# Mutating an antibody against a bacterial AsnC family transcriptional regulator

The target is a bacterial AsnC family transcriptional regulator: MAISAYALVRISPNKVKTVVQEARKIPGVKVVHPVTGPYDAIIYLEAADMKELGKVILAEIHGLDGVIDTTTCLVVEYD

The starting antibody Fv, numbered sequentially along each chain: VH: QVQLVESGPGRVKPSQTLSLTCTVSGDSSTSKRLAYNWIRQPAGKELEWIGRIYLSELTAYNPSLKSRVTISVDRSKNEFSLTLNSVTAADTAVYFCGRLDRLTYKDYWGQGTLVTVSS VL: AIQMTQSPSTLSASVGDRVTITCRASQDIYDLLAWYQQKPGKAPKLLIYDADNLASGVPTRFSGSGSGTEFTLTISSLQPDDFASYYCQQELGTLTFGRGTKVEIK

Structure prediction before any mutation:
């Protein structure tokens, strides 16, 4: 069963465009929007399981040059 | 500095499995964000991306090949491999391995190896 | 899957000509497009990344432009070394190459 999540990302000044472009290349990253507010980008993710999400996809995002921190919000299904 | 070399059999029979290895030397970068790719080109035709693997083992595959392809990495040997199942004559091509990333703004490609699928 | 439509398929030109090659994506790929040069029997060589950035060691007569779905590679003054095939490549999540443009001597 696939997992959907949002990553709320804080990015160093002058690195927002680069982080957004590189994040879009990561498999599992479906949408990347630079935003205003307390975060610099919001990323929509899909993964096959929790291991792929946490250990691989989020590690790839966190490892991008300029990423200060990430906050992950799992999508919950009520239906 | 970074060099990639493809190796494997030059001929594979129809319905069998194609297996190739790419050996990476000049290992100056060990970032898990680096991705290694397999690309192929049939004679006189366009380039076709097969898939890639990150050192983190995250993979992505061409949707048209996904059911038949596996890419893996052996970090202890600085190798990554391609397995393509159930080959046909349509899989005859020059196969390239490559490090196609933007961390260094350089691509590194192997020289390519011809794989012929025939009886 | 994202399709890349590249035109023209073949282009005849003389040394000194301005050459323009176009590439269209089937959906918005932002500026995640690269251009490659390939000569027979050789691996492709990166020319342009992220639509308009010149790769290291590539002559300044090469330039790229565009975003979204429409992209252009321009060679301002064609040189003898530039007779080759050219491919665009999108990088949104996966990779897709265009069918290529062969630039030949007129």
């Amino acid at each position: 069963m696939a997992i959907s999540a949002y990553a709320l990302v804080r990015i160093s000044p002058n690195k927002v465009k680069t982080v957004v472009q590189e994040a879009r290349k990561i498999p599992g990253v479906k949408v990347v929007h630079p935003v205003t507010g307390p975060y610099d980008a919001i990323i929509y993710l899909e993964a096959a399981d929790m291991k792929e999400l946490g250990k691989v996809i989020l590690a790839e995002i966190h490892g991008l040059d300029g990423v200060i921190d990430t906050t992950t919000c799992l999508v919950v299904e009520y239906d | 500095q970074v060099q990639l070399v493809e190796s494997g059999p030059g001929r594979v029979k129809p319905s069998q499995t194609l297996s190739l290895t790419c050996t990476v030397s000049g290992d100056s970068s060990t970032s898990k964000r680096l991705a290694y790719n397999w690309i192929r080109q049939p004679a006189g035709k366009e380039l076709e991306w097969i898939g890639r693997i990150y050192l983190s083992e995250l993979t992505a595959y061409n949707p048209s090949l996904k059911s038949r392809v596996t890419i893996s990495v052996d970090r202890s040997k600085n190798e990554f491999s391609l397995t393509l199942n159930s080959v046909t004559a349509a899989d005859t091509a020059v196969y390239f391995c490559g490090r196609l990333d933007r961390l260094t703004y350089k691509d590194y490609w192997g020289q390519g190896t011809l794989v012929t699928v025939s009886s | 899957a994202i399709q890349m439509t590249q035109s023209p398929s073949t282009l005849s030109a003389s040394v000194g000509d301005r050459v323009t090659i176009t590439c269209r994506a089937s959906q918005d790929i932002y500026d995640l497009l690269a251009w490659y040069q390939q000569k027979p029997g050789k691996a492709p060589k990166l020319l342009i990344y992220d639509a308009d950035n010149l790769a290291s060691g590539v002559p300044t007569r090469f330039s790229g432009s565009g975003s979204g779905t429409e992209f252009t590679l321009t060679i301002s003054s064609l040189q003898p070394d530039d007779f080759a095939s050219y491919y665009c490549q999108q990088e949104l999540g996966t990779l897709t190459f265009g069918r290529g443009t062969k630039v030949e001597i007129k």

All structures and binding effects here come from computer prediction, not from laboratory tests.

## VH S56D

Q: Does the VH S56D variant still hold onto the target as well as the starting design?

A: No, it is predicted to hold on far less well. In CDR-H2, VH S56 hydrogen-bonds to target E60. Aspartate puts a negative charge beside that glutamate, and repulsion is a likely reason the variant has no reliable pose. The starting design remains the baseline.

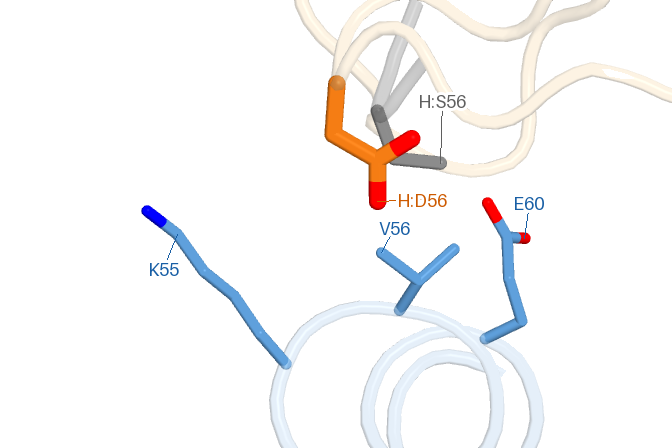
VH S56D overlaid on the baseline pose, with the old side chain gray, the new one orange and target K55, V56 and E60 blue. Throughout, dashed lines are the polar contacts of just the one model drawn; the discussion ignores those that don't recur across predictions.

## VH L58Y, VH A60S and VL D50E

Q: Do these mutations impair binding?

A: Yes, predicted binding is badly impaired. VH L58 and A60 in CDR-H2 rest against target P27, the leucine also reaching target V56, while VL D50 in CDR-L2 forms a salt bridge with target K25. The variant cannot be placed confidently. Extra bulk and polarity may suit the nonpolar patch poorly, though the longer acid could also contribute.

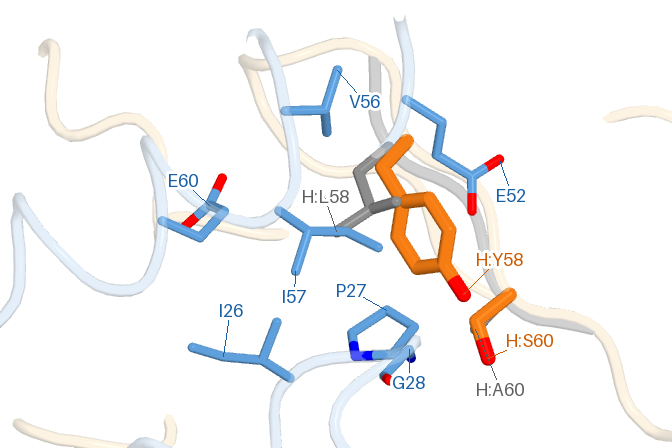
VH L58Y and A60S overlaid on the baseline pose near target P27 and V56.

## VL D50Y, E91Y and L92R

Q: Can you tell me whether this trio damages the interface?

A: Yes, modelled binding suffers greatly, and no dependable pose emerges. VL D50 and E91, the latter in CDR-L3, both pair with target K25, and tyrosines cancel both charges. VL L92R also puts a positive charge where leucine lay against target R24. Either change could plausibly upset this basic stretch of helix.

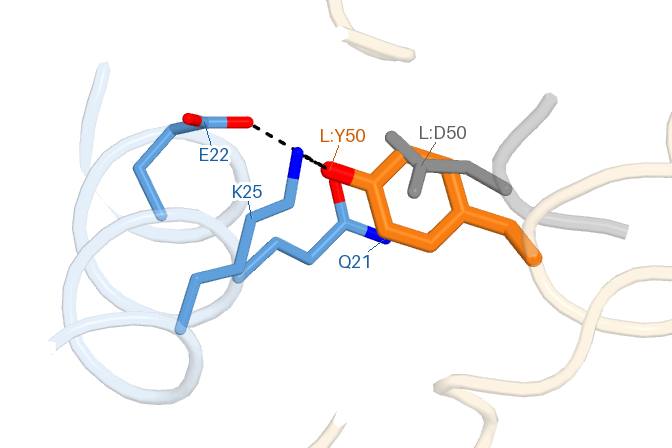
VL D50Y with target Q21, E22 and K25.

## VH T59I, VL L32I and VL E91K

Q: Would these mutations disrupt binding?

A: Yes, predicted binding is disrupted, and the pose becomes uncertain. VH T59 only grazes target P27, while VL L32 in CDR-L1 lies against target R24 and K25. VL E91K is the natural suspect, since it turns a salt-bridge partner of target K25 into a like charge, but it is not tested alone.

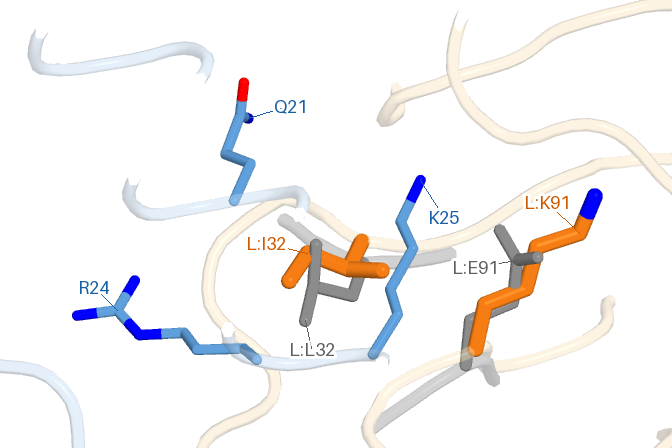
VL L32I and E91K overlaid on the baseline pose near target Q21, R24 and K25.

## VH R33G, S56T and L58D

Q: Would this combination help or hurt the interaction?

A: Hurt, and severely, the model predicts. Glycine removes the CDR-H1 side chain that lies along target E60, G63 and L64. Threonine keeps a hydroxyl for target E60 but adds a branch, and aspartate brings charge to nonpolar target P27 and V56. With no trustworthy pose, these possible costs cannot be separated.

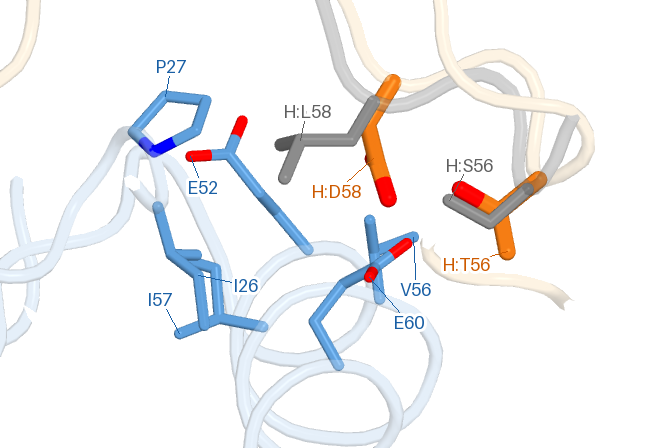
VH L58D and S56T overlaid on the baseline pose near target P27, V56 and E60.

## VH Y54H, L58M and T59V

Q: Does this variant hold on as well as the baseline?

A: No, its predicted grip is far weaker. All three mutations fall in CDR-H2, where VH Y54 spans target P27 and E60. Histidine is smaller and more polar, and methionine is more flexible than leucine. The model settles on no clear pose, perhaps because the fit around target P27 is sensitive to shape.

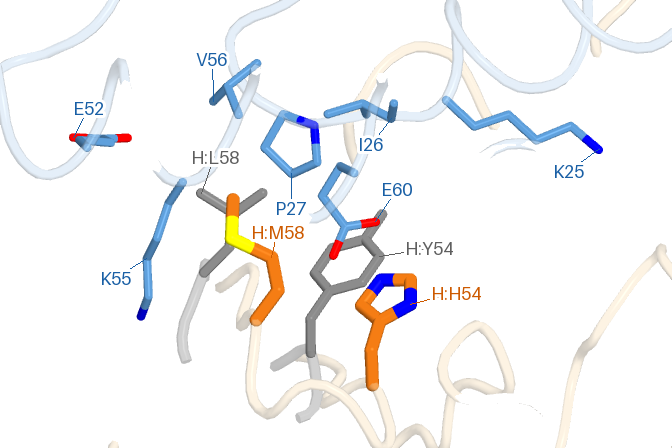
VH L58M and Y54H with target P27, V56 and E60.

## VH Y54M, VL Y30Q and VL G93D

Q: Do these mutations impair binding?

A: No, they greatly improve predicted binding. VH M54 covers target P27 and E60 as tyrosine did. In CDR-L1, VL Q30 stays against target R24 and adds a hydrogen bond to it. VL G93D gives up a backbone hydrogen bond to that arginine and finds no stable partner.

Elsewhere, target E60 gains a salt bridge from VH R102 in CDR-H3, a hydrogen bond from VH R33 to its backbone, and closer contact with VH S56. That tighter hold may explain the gain, though no single mutation can be credited. This variant becomes the baseline.

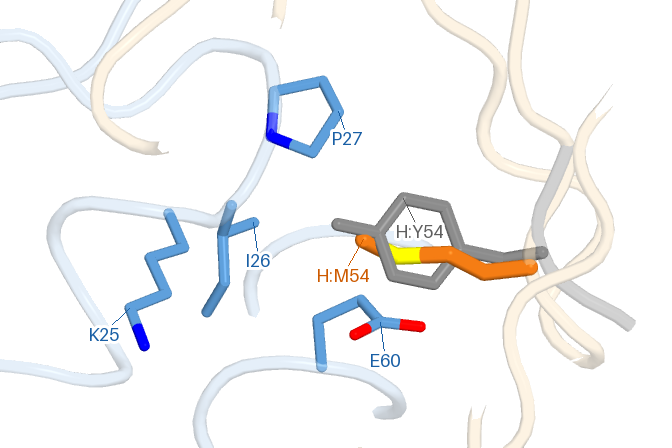
VH Y54M with target P27 and E60.

## VH R33K, VH E57L and VL D50P

Q: Do these changes damage the interface?

A: Yes, computed binding suffers heavily, leaving no convincing pose. VH R33 now holds target E60 through both its backbone and its charge, a combination lysine may not reproduce. VH E57 merely brushes target K55. VL D50P removes a salt bridge to target K25 and could also distort CDR-L2.

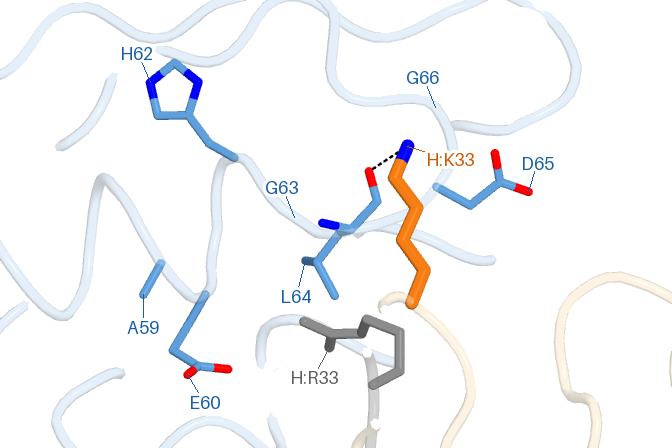
VH R33K with target E60, G63 and L64.

## VL Q30Y

Q: Would restoring this tyrosine disrupt binding?

A: No, it enhances predicted binding. The glutamine's hydrogen bond to target R24 disappears, but the contact remains. A broad aromatic ring against arginine is probably worth more than an exposed hydrogen bond, which suggests the earlier gain came despite VL Y30Q. The tyrosine joins the baseline.

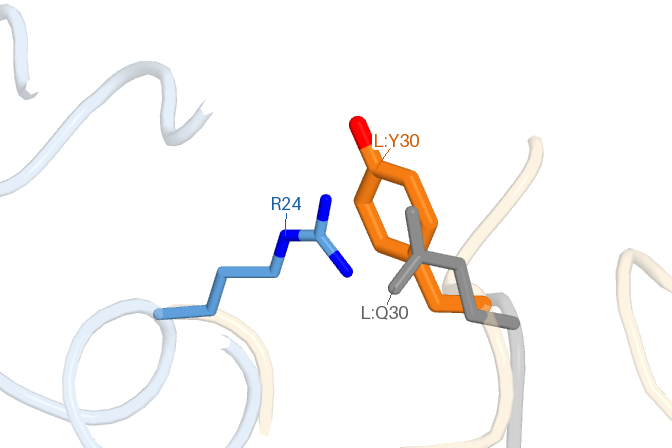
VL Q30Y with target R24.

## VH L58A, T59F and R102H

Q: Would these mutations help or hurt?

A: They are predicted to hurt a great deal. Alanine cannot fill the space VH L58 occupies against target P27, E52 and V56, and phenylalanine adds bulk next door. Histidine, shorter and mostly neutral, is unlikely to keep the salt bridge from VH R102 to target E60. The pose is too uncertain to show which matters most.

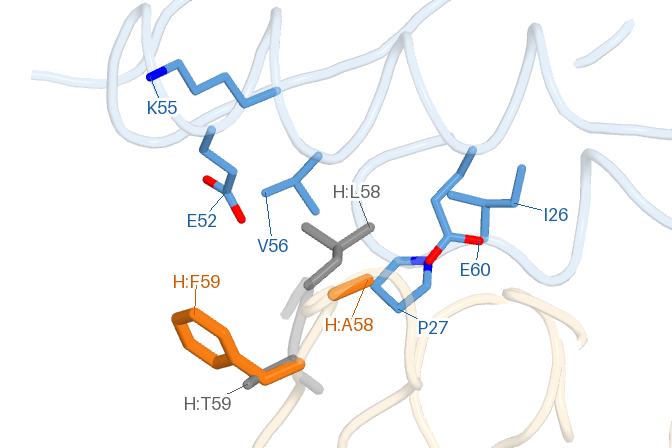
VH L58A and T59F with target P27, E52 and V56.

## VH E57D, VH Y105N and VL L32I

Q: Does this variant keep the baseline's hold on the target?

A: No, it is expected to hold on less well. VH D57 still just skims target K55, and VL I32 keeps the leucine's contacts with target Q21, R24 and K25. The visible loss is in CDR-H3: VH Y105 leans on target E22 and hydrogen-bonds to it and to target K25, whereas asparagine makes no lasting contact. Its shorter reach is the likeliest cause.

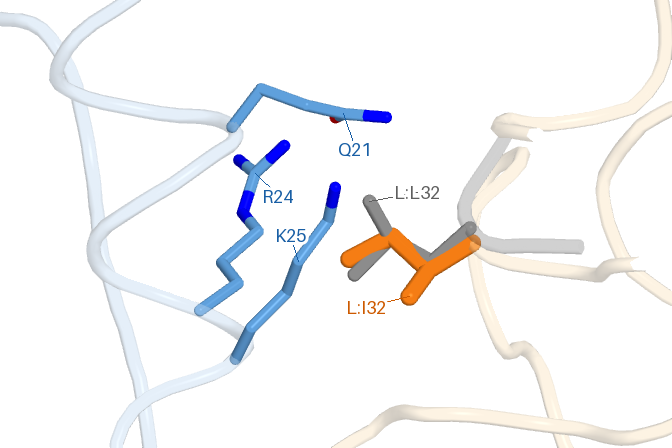
VL L32I with target Q21, R24 and K25.

## VH M54Y, VL L92Q and VL D93G

Q: Does this set impair binding?

A: Yes, predicted binding is sharply impaired. VH position 54 keeps its partners, and VL position 92 stays marginal. In the current baseline VL D93 forms a salt bridge with target K30, which glycine trades for the old backbone bond to target R24.

VH R33 gains contact with target L64, but VH R102 loses its bridge to target E60, and VH Y105 and VL L32 lose packing against target E22 and Q21, respectively. The aspartate may help seat the whole Fv, although it does not change alone.

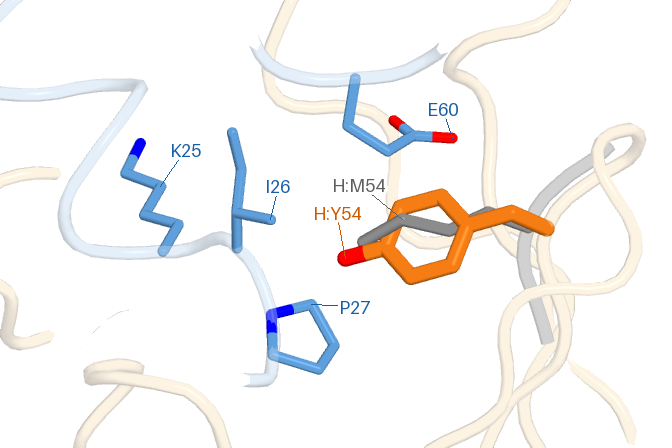
VH M54Y with target P27 and E60.

## VL D50N

Q: Does this mutation damage the interface?

A: No, predicted binding stays about the same. The aspartate pairs with target K25 but sits uncomfortably near acidic target E22. Neutral asparagine hydrogen-bonds to both and to target Q21, while VH A60 slips off target P27. Losing an attraction and a repulsion together may roughly cancel. The baseline is unchanged.

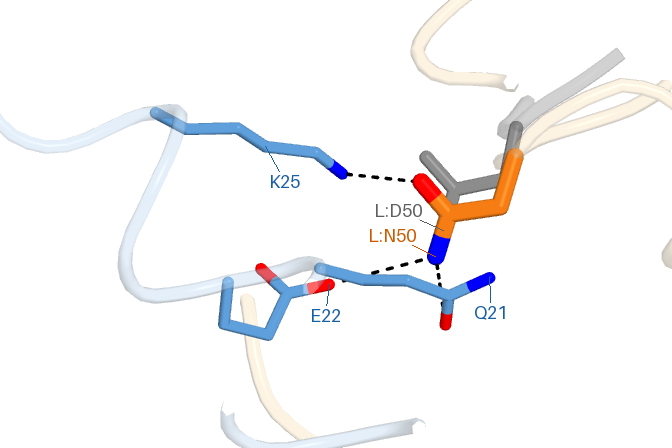
VL D50N with target Q21, E22 and K25.

## VH M54Y, VH D107E and VL D50N

Q: Would this combination disrupt binding?

A: No, modelled binding is enhanced. VL N50 hydrogen-bonds to target Q21 and K25, and both it and VL D31 nestle against that glutamine. VH Y54 keeps target P27 and E60, while VH position 107 in CDR-H3 has no consistent contact before or after.

Meanwhile, VH R33 loses its salt bridge to target E60, and VH R52 its hydrogen bond to the target K25 backbone. The contacts do not clearly explain the gain, especially as VL D50N alone was neutral. All three mutations enter the baseline.

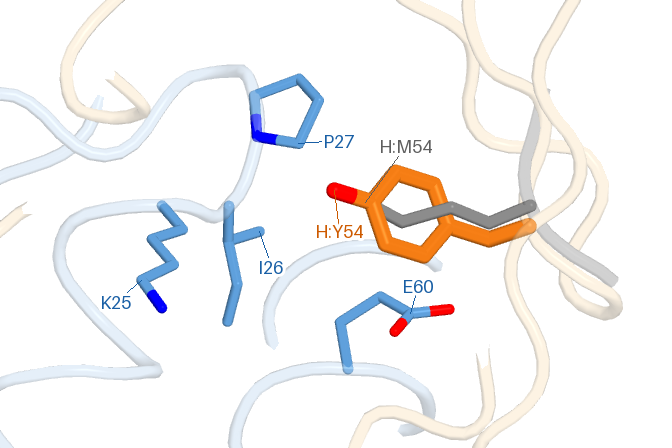
VH M54Y with target K25, P27 and E60.

## VH L58F, VL L32R and VL L92R

Q: Would these mutations help or hurt?

A: Hurt, by a wide predicted margin, with no credible pose. Phenylalanine may crowd the site VH L58 fills among target P27, E52, K55 and V56. Both arginines land near target R24, and VL R32 also near target K25, so charge repulsion is another plausible cause.

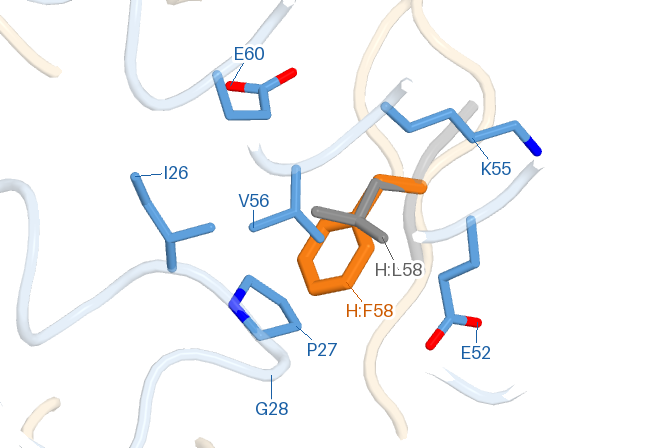
VH L58F overlaid on the baseline pose near target P27, E52, K55 and V56.

## VL D31S

Q: Does the VL D31S variant hold on as well as before?

A: No, it is predicted to hold on far less well and has no secure pose. In CDR-L1, VL D31 touches and hydrogen-bonds to target Q21. Serine is shorter and uncharged, so this site probably depends on the carboxylate's reach or charge.

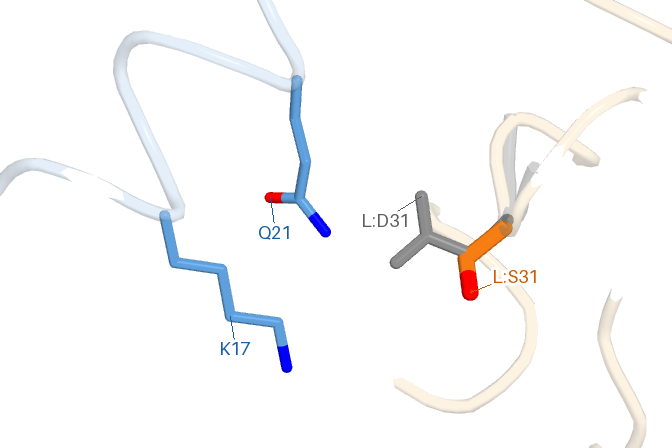
VL D31S overlaid on the baseline pose near target K17 and Q21.

## The final design

The best design differs from the start by VH D107E, VL D50N and VL G93D. It has a confidently modelled interface and far better predicted binding.

Its sequence: VH: QVQLVESGPGRVKPSQTLSLTCTVSGDSSTSKRLAYNWIRQPAGKELEWIGRIYLSELTAYNPSLKSRVTISVDRSKNEFSLTLNSVTAADTAVYFCGRLDRLTYKEYWGQGTLVTVSS VL: AIQMTQSPSTLSASVGDRVTITCRASQDIYDLLAWYQQKPGKAPKLLIYNADNLASGVPTRFSGSGSGTEFTLTISSLQPDDFASYYCQQELDTLTFGRGTKVEIK

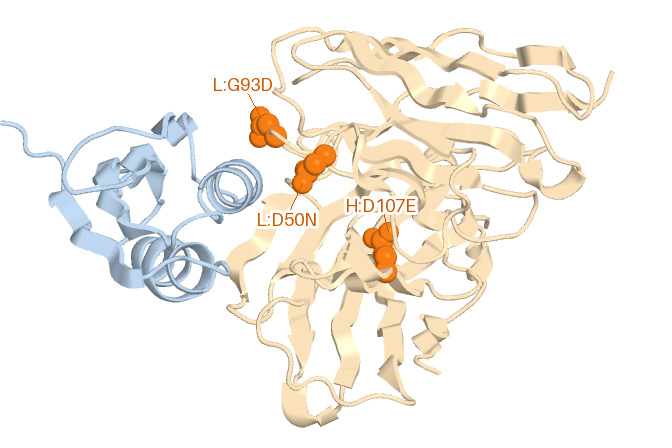
The final complex, with the target pale blue, the binder pale orange and side chains that differ from the start as orange spheres.

## What this target wants

Along the target helix from Q21 to K25, the predictions favor an aromatic ring at VL Y30 for R24, a carboxylate at VL D31 for Q21, and an acid at VL E91 for K25. VL L32 supplies nonpolar contact, and VH Y105 reaches target E22 and K25. VL position 50 accepts asparagine or aspartate. VL D93 accompanies every improvement, though its role is never isolated.

Around target P27 and V56, they favor the nonpolar surfaces of VH L58 and A60, with tyrosine or methionine at VH position 54. For target E60, they favor a small hydrogen-bond donor at VH S56 and a long positive side chain at VH R102.

The clearest changes to avoid are an acid at VH position 56 and serine at VL position 31, each predicted to be very costly alone. Positive charges near target R24 and K25, and replacements for VH L58, also fare poorly, though that evidence comes only from combined mutations.